Substitutions in a nanobody against a DUF3617 family protein

The target is a DUF3617 family protein from Sphingomonadales: MTHWIALPIALLALLAVPGHTQNPQPGAMPALATVEPGQWFLKSRTSASGNRSVCVQDVRALLQVVHGTAACNRFVIANSARETTVHYTCPGSGHGRTTIKVETARLIQIESQGIVKQEPFAVEFEARRTGECKVAARAALR

The starting nanobody, numbered sequentially along its chain: EVQLVESGGGVVQPGGSLRLSCVASRIIVRLTAMAWYRQTPGNQRDWLATIFRDGDTYYADSVKGRFTVSRDNAKNTVYLQMNSLRPEDTALYYCRDVFSDYWGQGTLVTVSS

Backbone model:
């Protein structure tokens, strides 16, 4: 009288196997999705004179710190929940390979190397979010 | 103080080969990016080749396929193998530590018949 109802519940427990998570979509960077925009201090691991403070509105800009705002094409070559490696090319301005390792939403490690304007570069930063960008504070004063 | 000492320059005929050496002190070549440059009189130094910390190598188009950068970590030395040399390769050749921006004194390469 009641045996037909019990079968569906047992099958639903088998459907709770989340190990069938699809591979990340090509070009997806889930590690960067956890990183907060804002003002960031980039501490050079190789030279104290290399330290930078930058306003980061789009966290993907951290992939090409040396090339800055140049129009570059990006190719994800390794990707995980906490780390991404990207090759990027900037027509007329060179190319680079950047690895970002995300420790927290406000603390990352950046390693980047390549060629800018026919010169080699190699940078290694510990980057920390220090607050909101000054542009946001300046706009509030209007 | 970082010292970089280039050697292996000399006179060679067109089509010949030379190997330049850069011996470093007070830095560890495996822990930095090392580059080769050359300079002709009245001109800026031209970048030629770089070996990065991870062993990746990059070359200027003018030397790609003819020059090879390498290193020997046990000797703390970086090399530039130069093949198929041309008269336009005549220059003073420098090595550089990219991170610290220290330069060697240079070694002269002359390619002439």
């Amino acid at each position: 009288m009641t045996h037909w109802i019990a079968l569906p519940i047992a099958l639903l427990a088998l459907l709770a196997v989340p190990g069938h998570t699809q591979n990340p979509q090509p070009g997806a960077m889930p590690a960067l999705a956890t990183v907060e925009p804002g003002q960031w201090f980039l501490k050079s691991r190789t030279s104290a004179s290399g330290n930078r403070s930058v306003c980061v509105q789009d966290v993907r800009a951290l992939l090409q710190v040396v090339h800055g705002t140049a129009a570059c094409n990006r190719f994800v070559i390794a990707n995980s929940a906490r780390e991404t490696t990207v090759h990027y090319t900037c027509p007329g301005s060179g190319h680079g390979r950047t690895t970002i390792k995300v420790e927290t939403a406000r603390l990352i490690q950046i390693e980047s190397q390549g060629i800018v304007k026919q010169e080699p570069f190699a940078v290694e930063f510990e980057a920390r979010r220090t607050g909101e960008c000054k542009v946001a504070a300046r706009a509030a004063l209007r | 103080e970082v010292q970089l000492v280039e050697s292996g320059g000399g006179v060679v005929q067109p089509g010949g080969s030379l190997r330049l050496s850069c011996v470093a002190s007070r830095i560890i070549v495996r822990l930095t990016a090392m580059a080769w440059y050359r300079q002709t009189p009245g001109n800026q130094r031209d970048w030629l080749a770089t070996i990065f910390r991870d062993g990746d190598t990059y070359y200027a188009d003018s030397v790609k396929g003819r020059f090879t950068v390498s290193r020997d970590n046990a000797k703390n030395t970086v090399y530039l193998q130069m093949n198929s040399l041309r008269p336009e390769d005549t220059a003073l050749y420098y090595c550089r530590d990219v991170f610290s921006d220290y330069w060697g004194q240079g070694t002269l390469v002359t390619v002439s018949s």

All structures and binding effects described here are computed predictions, and however plausible they seem, none has been measured.

Trial 1. The starting design, which is the first baseline, receives A35T, F52L, Y58N and F99P. Ala35 in CDR1 only grazes the target's Pro120. In CDR2, Phe52 rests against the target's Gln113, Gly114 and Ala122, and Tyr58 against its His95, Gly114 and Ile115, while Phe99 in CDR3 meets its Thr46 and Ala122. The variant scores far below the baseline and is dropped. It has no reliable modelled pose, and no single substitution can be blamed.

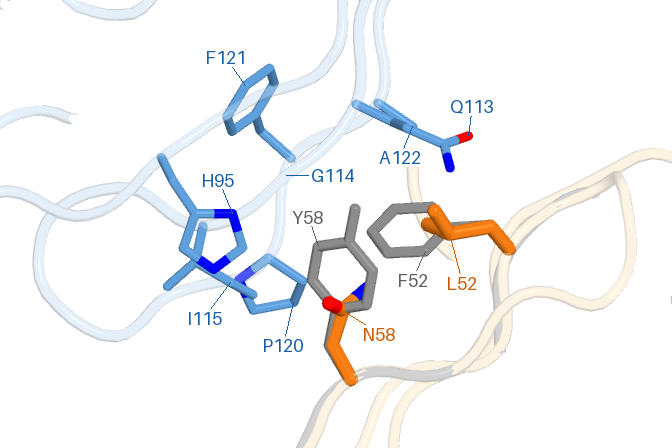
F52L and Y58N laid onto the baseline pose near target His95, Gln113, Gly114 and Ala122, with old side chains gray, new ones orange and target residues blue. The close-ups each come from a single predicted structure, whose polar contacts are dashed; some don't hold up in repeat predictions, and the text doesn't count them.

Trial 2. Y58T alone replaces the ring that lies against the target's His95, Gly114 and Ile115. The substitution is predicted to be deleterious, so Tyr58 stays. The binder's placement becomes uncertain, perhaps because threonine is too short to reach this patch.

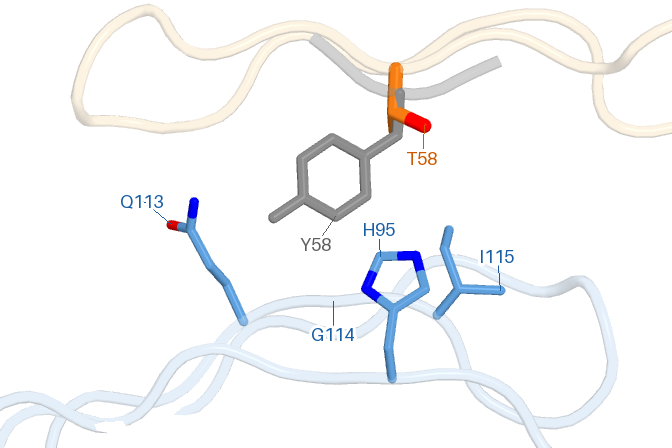
Y58T beside target His95, Gly114 and Ile115.

Trial 3. F52I, D54F, Y58E and R96L come together. Besides the packing rings of Phe52 and Tyr58, they replace Asp54 in CDR2, which forms a salt bridge with the target's Arg97 and a hydrogen bond with its Gln113, and Arg96 in CDR3, which pairs with its Glu119. This design ranks far lower and is discarded. No dependable pose emerges, and the cost could lie in packing, charge pairing or both.

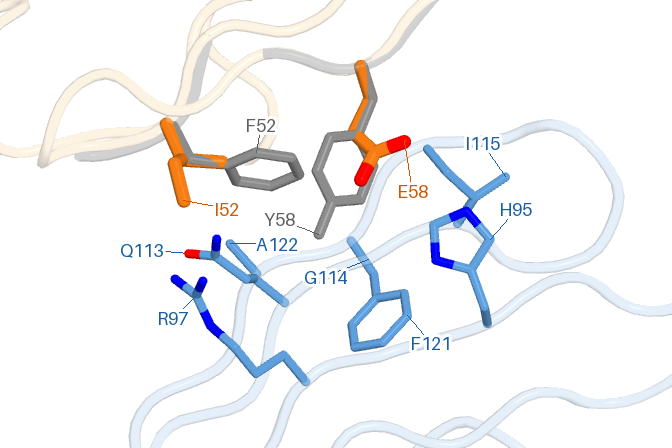
F52I and Y58E laid onto the baseline pose near target His95, Arg97, Gly114 and Ala122.

Trial 4. R96A changes only the arginine that forms the salt bridge with the target's Glu119. It is predicted to destabilize the complex severely, and Arg96 is retained. The pose is again unresolved. Alanine has neither the charge nor the reach to meet the glutamate, which suggests that this pair anchors the binder.

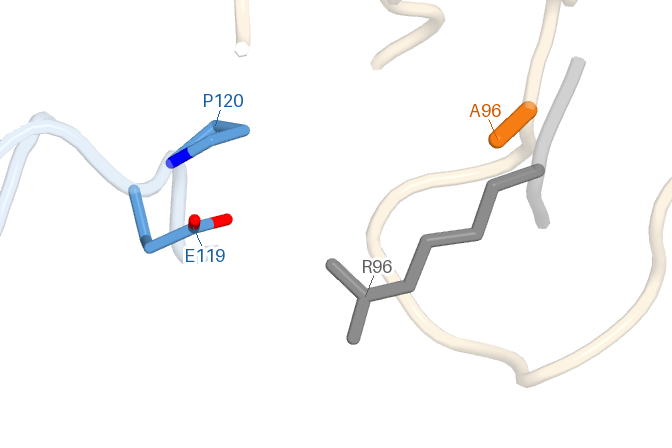
R96A beside target Glu119 and Pro120.

Trial 5. V98Y puts an aromatic ring in CDR3 where valine sits against the target's Pro120. The result scores far below the baseline, which keeps Val98. There is no trustworthy pose to inspect, but tyrosine may simply be too large for the space beside the proline.

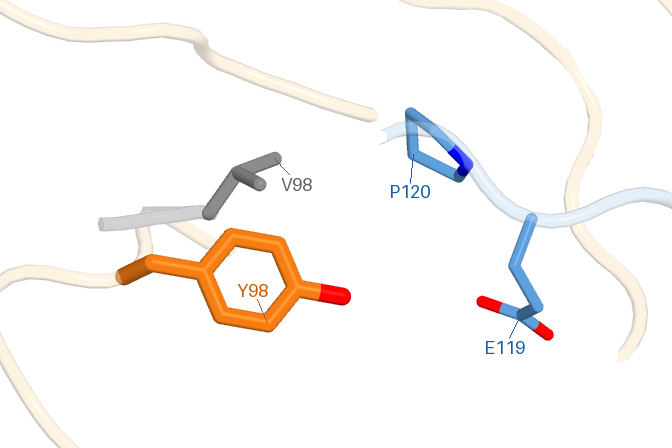
V98Y laid onto the baseline pose near target Glu119 and Pro120.

Trial 6. T50G removes a CDR2 side chain that also contacts the target's Pro120. Glycine ranks lower and is not adopted. The complex cannot be modelled with confidence; likely causes are a gap left next to the proline and a more flexible binder backbone.

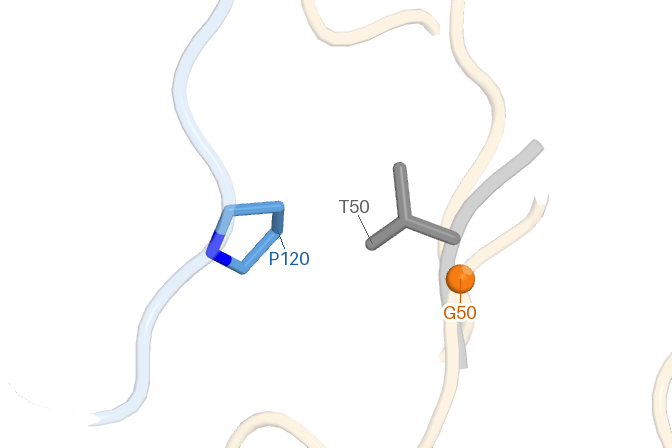
T50G beside target Pro120.

Trial 7. Y58F takes the hydroxyl off the ring that contacts the target's His95, Gly114 and Ile115. The prediction is deleterious, and the baseline stands. With the pose uncertain, the listed packing contacts do not explain the loss. Together with Y58T, it hints that this position benefits from a polar group held well out from the backbone.

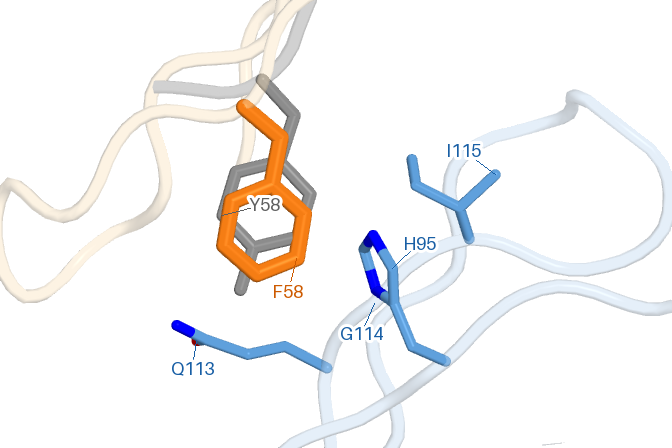
Y58F beside target His95, Gly114 and Ile115.

Trial 8. T50F enlarges the threonine that touches the target's Pro120. The variant scores below the baseline and is set aside. It too lacks a reliable pose. Since both glycine and phenylalanine fare worse, the site probably suits a side chain of modest size.

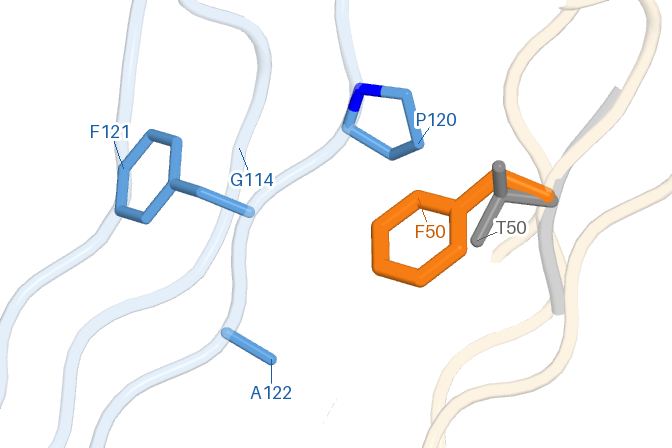
T50F among target Gly114, Pro120, Phe121 and Ala122.

Trial 9. D56Q removes the charge from a CDR2 aspartate that forms a salt bridge with the target's Arg97. The substitution is predicted to be neutral, so Asp56 remains. Gln56 only brushes the target's Arg97 and Gln113. The salt bridge apparently contributes little, as is common for charge pairs exposed to water.

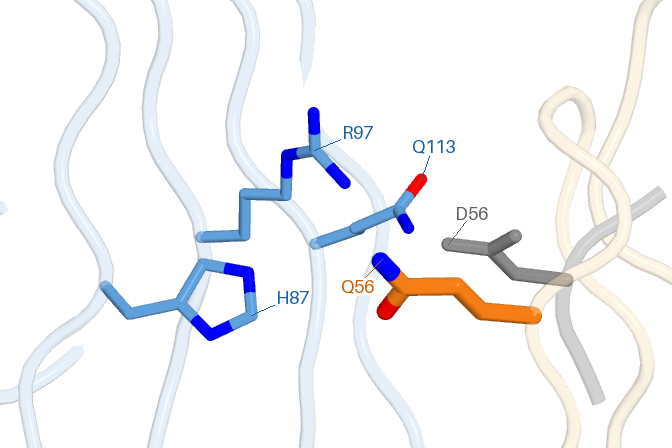
D56Q near target His87, Arg97 and Gln113.

Trial 10. Y58Q offers a flexible amide in place of the ring against the target's His95, Gly114 and Ile115. It is predicted to be beneficial and becomes the new baseline. Gln58 hydrogen-bonds to the target's His95, while the binder's Asp56 loses its salt bridge to Arg97. Glutamine plausibly combines the reach that threonine lacks with the polar tip that phenylalanine lacks, and may position that tip better than tyrosine does.

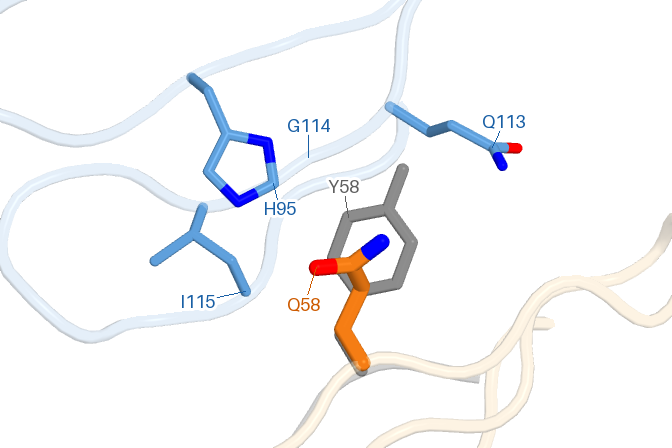
Y58Q beside target His95, Gly114 and Ile115.

Trial 11. R53W, made on the Gln58 baseline, replaces a CDR2 arginine that pairs with the target's Glu124. The design ranks lower, and Arg53 is kept. Trp53 lies against the target's Glu111, Gln113 and Ala122 and hydrogen-bonds to Gln113. The binder's Val98 and Phe99 gain contact with the target's Phe121 and Val123, respectively, but Phe52 loses Ala122. The added packing seems not to make up for disturbing Phe52 and removing a positive charge beside the target's glutamates.

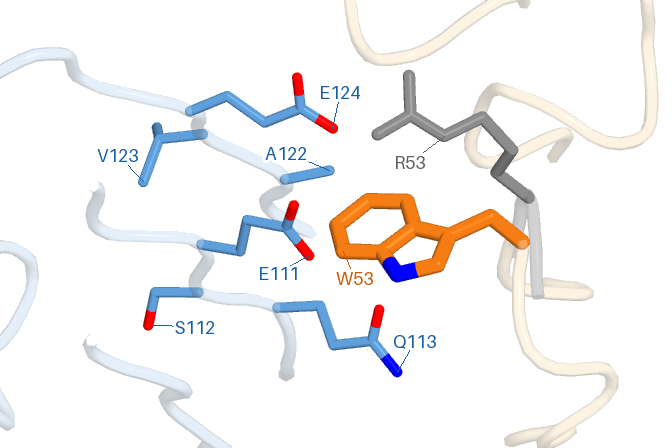
R53W among target Glu111, Gln113, Ala122 and Glu124.

Trial 12. F52Y adds a hydroxyl to the ring resting on the target's Gln113, Gly114 and Ala122. This is predicted to be strongly deleterious, so Phe52 stays. No convincing pose is found. Glycine and alanine let a ring come close to the target's strands, and such a snug fit may leave the hydroxyl without room or a bonding partner.

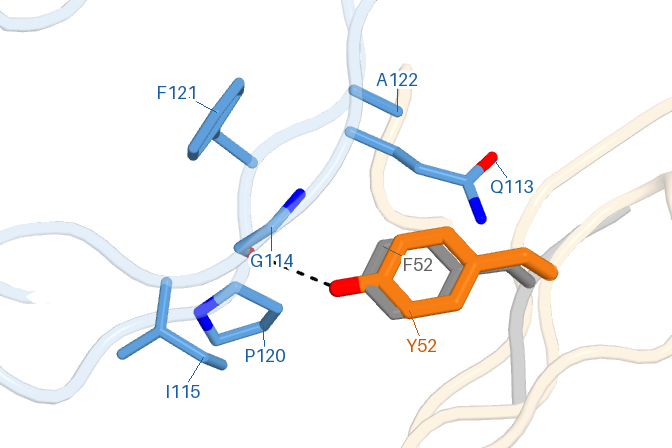
F52Y near target Gln113, Gly114 and Ala122.

Trial 13. D56E lengthens an aspartate that now makes only glancing contact with the target's Arg97 and Gln113. The variant scores about level with the baseline and is not carried forward. Glu56 does restore the salt bridge to Arg97, and it hydrogen-bonds to Gln113. Neither removing this bridge in trial 9 nor restoring it here matters much, so an attractive contact need not improve predicted binding.

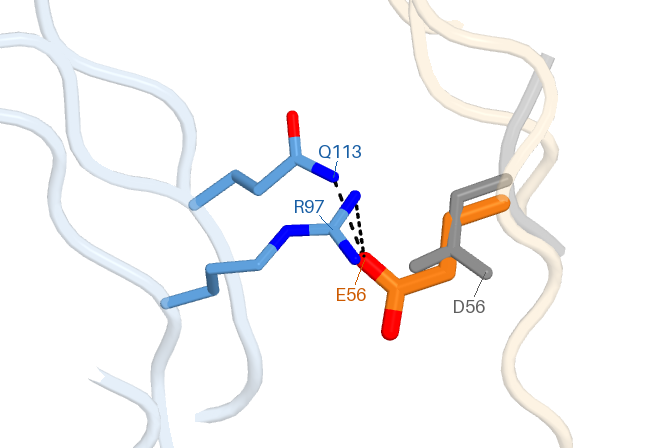
D56E beside target Arg97 and Gln113.

Trial 14. F99M swaps the CDR3 ring on the target's Thr46 and Ala122 for a flexible, unbranched chain. It is predicted to stabilize the complex greatly, and Met99 joins the baseline. Methionine keeps those contacts, extends to the target's Glu124 and makes a hydrogen bond with Thr46 involving the backbone. The binder's Val98 also comes to touch the target's Phe121. Removing the rigid ring probably lets CDR3 settle more closely against the target.

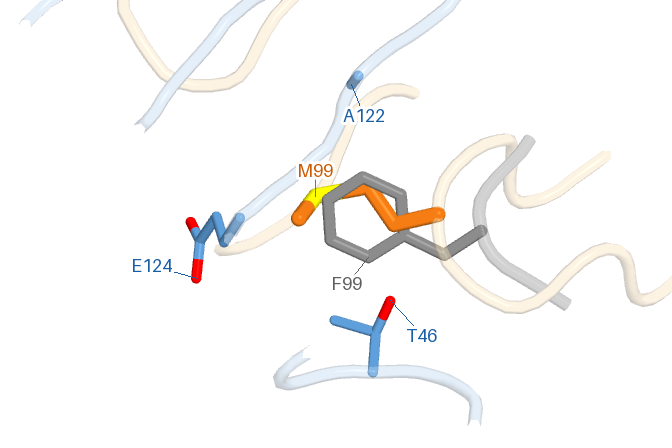
F99M beside target Thr46, Ala122 and Glu124.

Trial 15. F52V, R53H, T57N and Q58M all fall in CDR2. In the current baseline, Phe52 covers the target's Gln113, Gly114 and Ala122, Arg53 pairs with its Glu111 and Glu124, and Gln58 bonds to its His95 and touches Ile115. Thr57 has no consistent partner. The combination ranks far lower and is abandoned. Its pose is unreliable, and although it gives up a ring, a charge and an amide, their separate costs cannot be told apart.

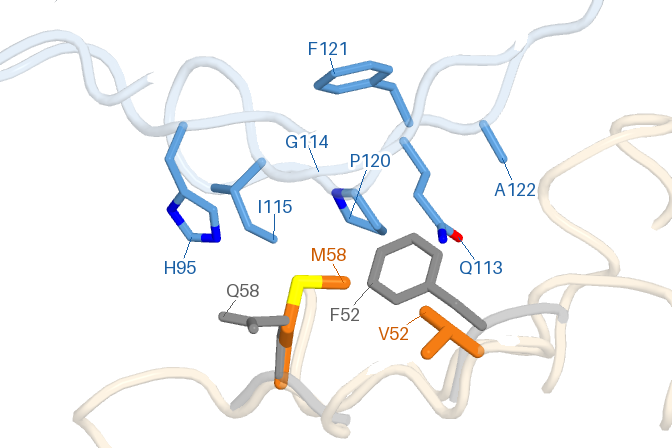
F52V and Q58M near target His95, Gly114, Ile115 and Ala122.

Trial 16. T32L, R53K, D54N and M99S span all three CDRs. Thr32 in CDR1 makes no lasting contact with the target, and Arg53 pairs with its Glu111 and Glu124. Asp54 engages the target's Arg97 and Gln113, and Met99 its Thr46, Ala122 and Glu124. The set scores above the baseline and replaces it. Leu32 now packs against the target's Thr46, Ala122, Val123 and Glu124, while Ser99 touches only Thr46. Lys53 keeps the bridge to Glu124, Asn54 keeps only the bond to Gln113, and Asp56 gains a bond to that glutamine too. Leucine may be filling space that methionine vacates, but no substitution can be credited individually.

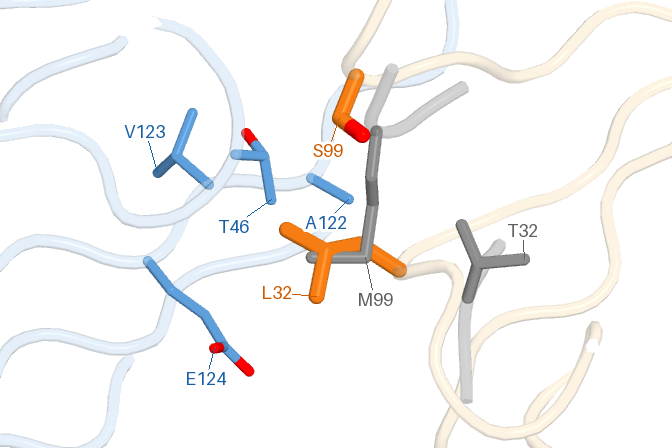
M99S and T32L near target Thr46, Ala122, Val123 and Glu124.

Trial 17. L32I, T50L, N54H and S99N are made on this new baseline. Leu32 covers the target's Thr46 and Ala122 through Glu124, Thr50 touches its Pro120, Asn54 bonds to its Gln113, and Ser99 meets its Thr46. Together the substitutions are predicted to be deleterious, and none is kept. Ile32 leaves leucine's patch and merely skims Gln113, Leu50 stays on Pro120, and His54 rests on Arg97. Asn99 touches Ala122 and hydrogen-bonds to Thr46 and Glu124. Lys53 trades Glu124 for Glu111 and a backbone bond with Gln113, Asp56 loses Gln113, and Val98 gains Ala122 as Phe52 loses it. The lost leucine packing is a plausible cause, though so broad a rearrangement leaves this uncertain.

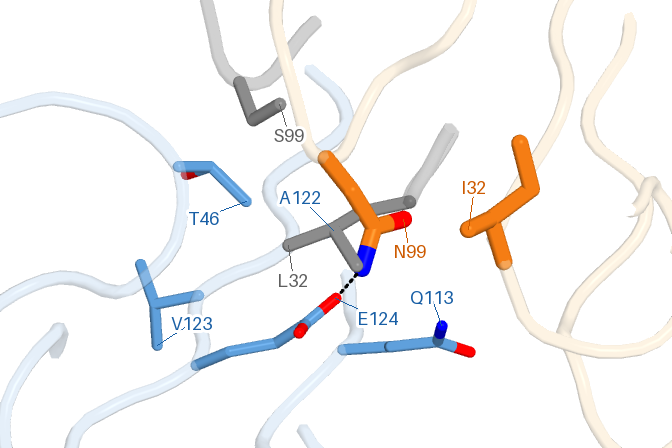
S99N and L32I near target Thr46, Gln113, Ala122 and Glu124.

The best design overall comes from trial 16. It carries T32L, R53K, D54N, Y58Q and F99S, has a confidently predicted interface and ranks far higher than the start.

Its sequence is: EVQLVESGGGVVQPGGSLRLSCVASRIIVRLLAMAWYRQTPGNQRDWLATIFKNGDTQYADSVKGRFTVSRDNAKNTVYLQMNSLRPEDTALYYCRDVSSDYWGQGTLVTVSS

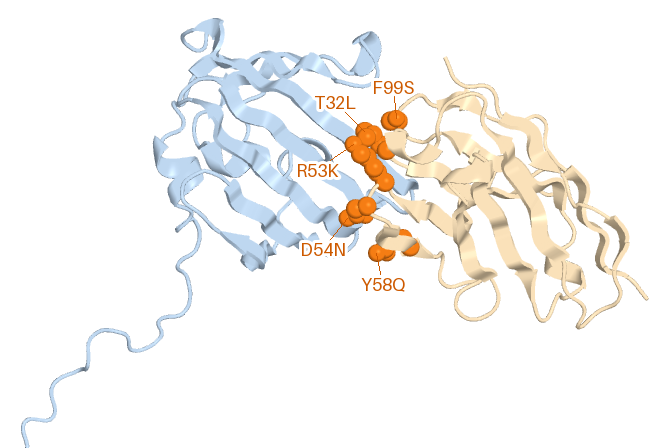
The final complex, with the target pale blue, the binder pale orange and side chains that differ from the start as orange spheres.

Against this target, the predictions favor a binder that fits closely along the strands from Gln113 to Glu124. The clearest needs are Arg96 opposite the target's Glu119, Phe52 over its Gly114 and Ala122, and compact Thr50 and Val98 beside its Pro120. In the framework, Tyr37 bonds to the target's Glu119 and Trp47 covers its Ile115 and Pro120, though neither is tested by substitution.

Around this core, the predictions favor glutamine at binder position 58 to reach the target's His95, and a positive side chain at 53 facing its Glu124. Near the target's Thr46 and Ala122, they favor either methionine at 99 or, within the best combination, serine there with leucine at 32. Position 56 tolerates the polar residues tried, and the best design needs no salt bridge to the target's Arg97. The changes to avoid are removing Arg96, adding a hydroxyl to Phe52, placing aromatic rings at 50 or 98, stripping 50 to glycine, using tryptophan at 53, and using threonine or phenylalanine at 58.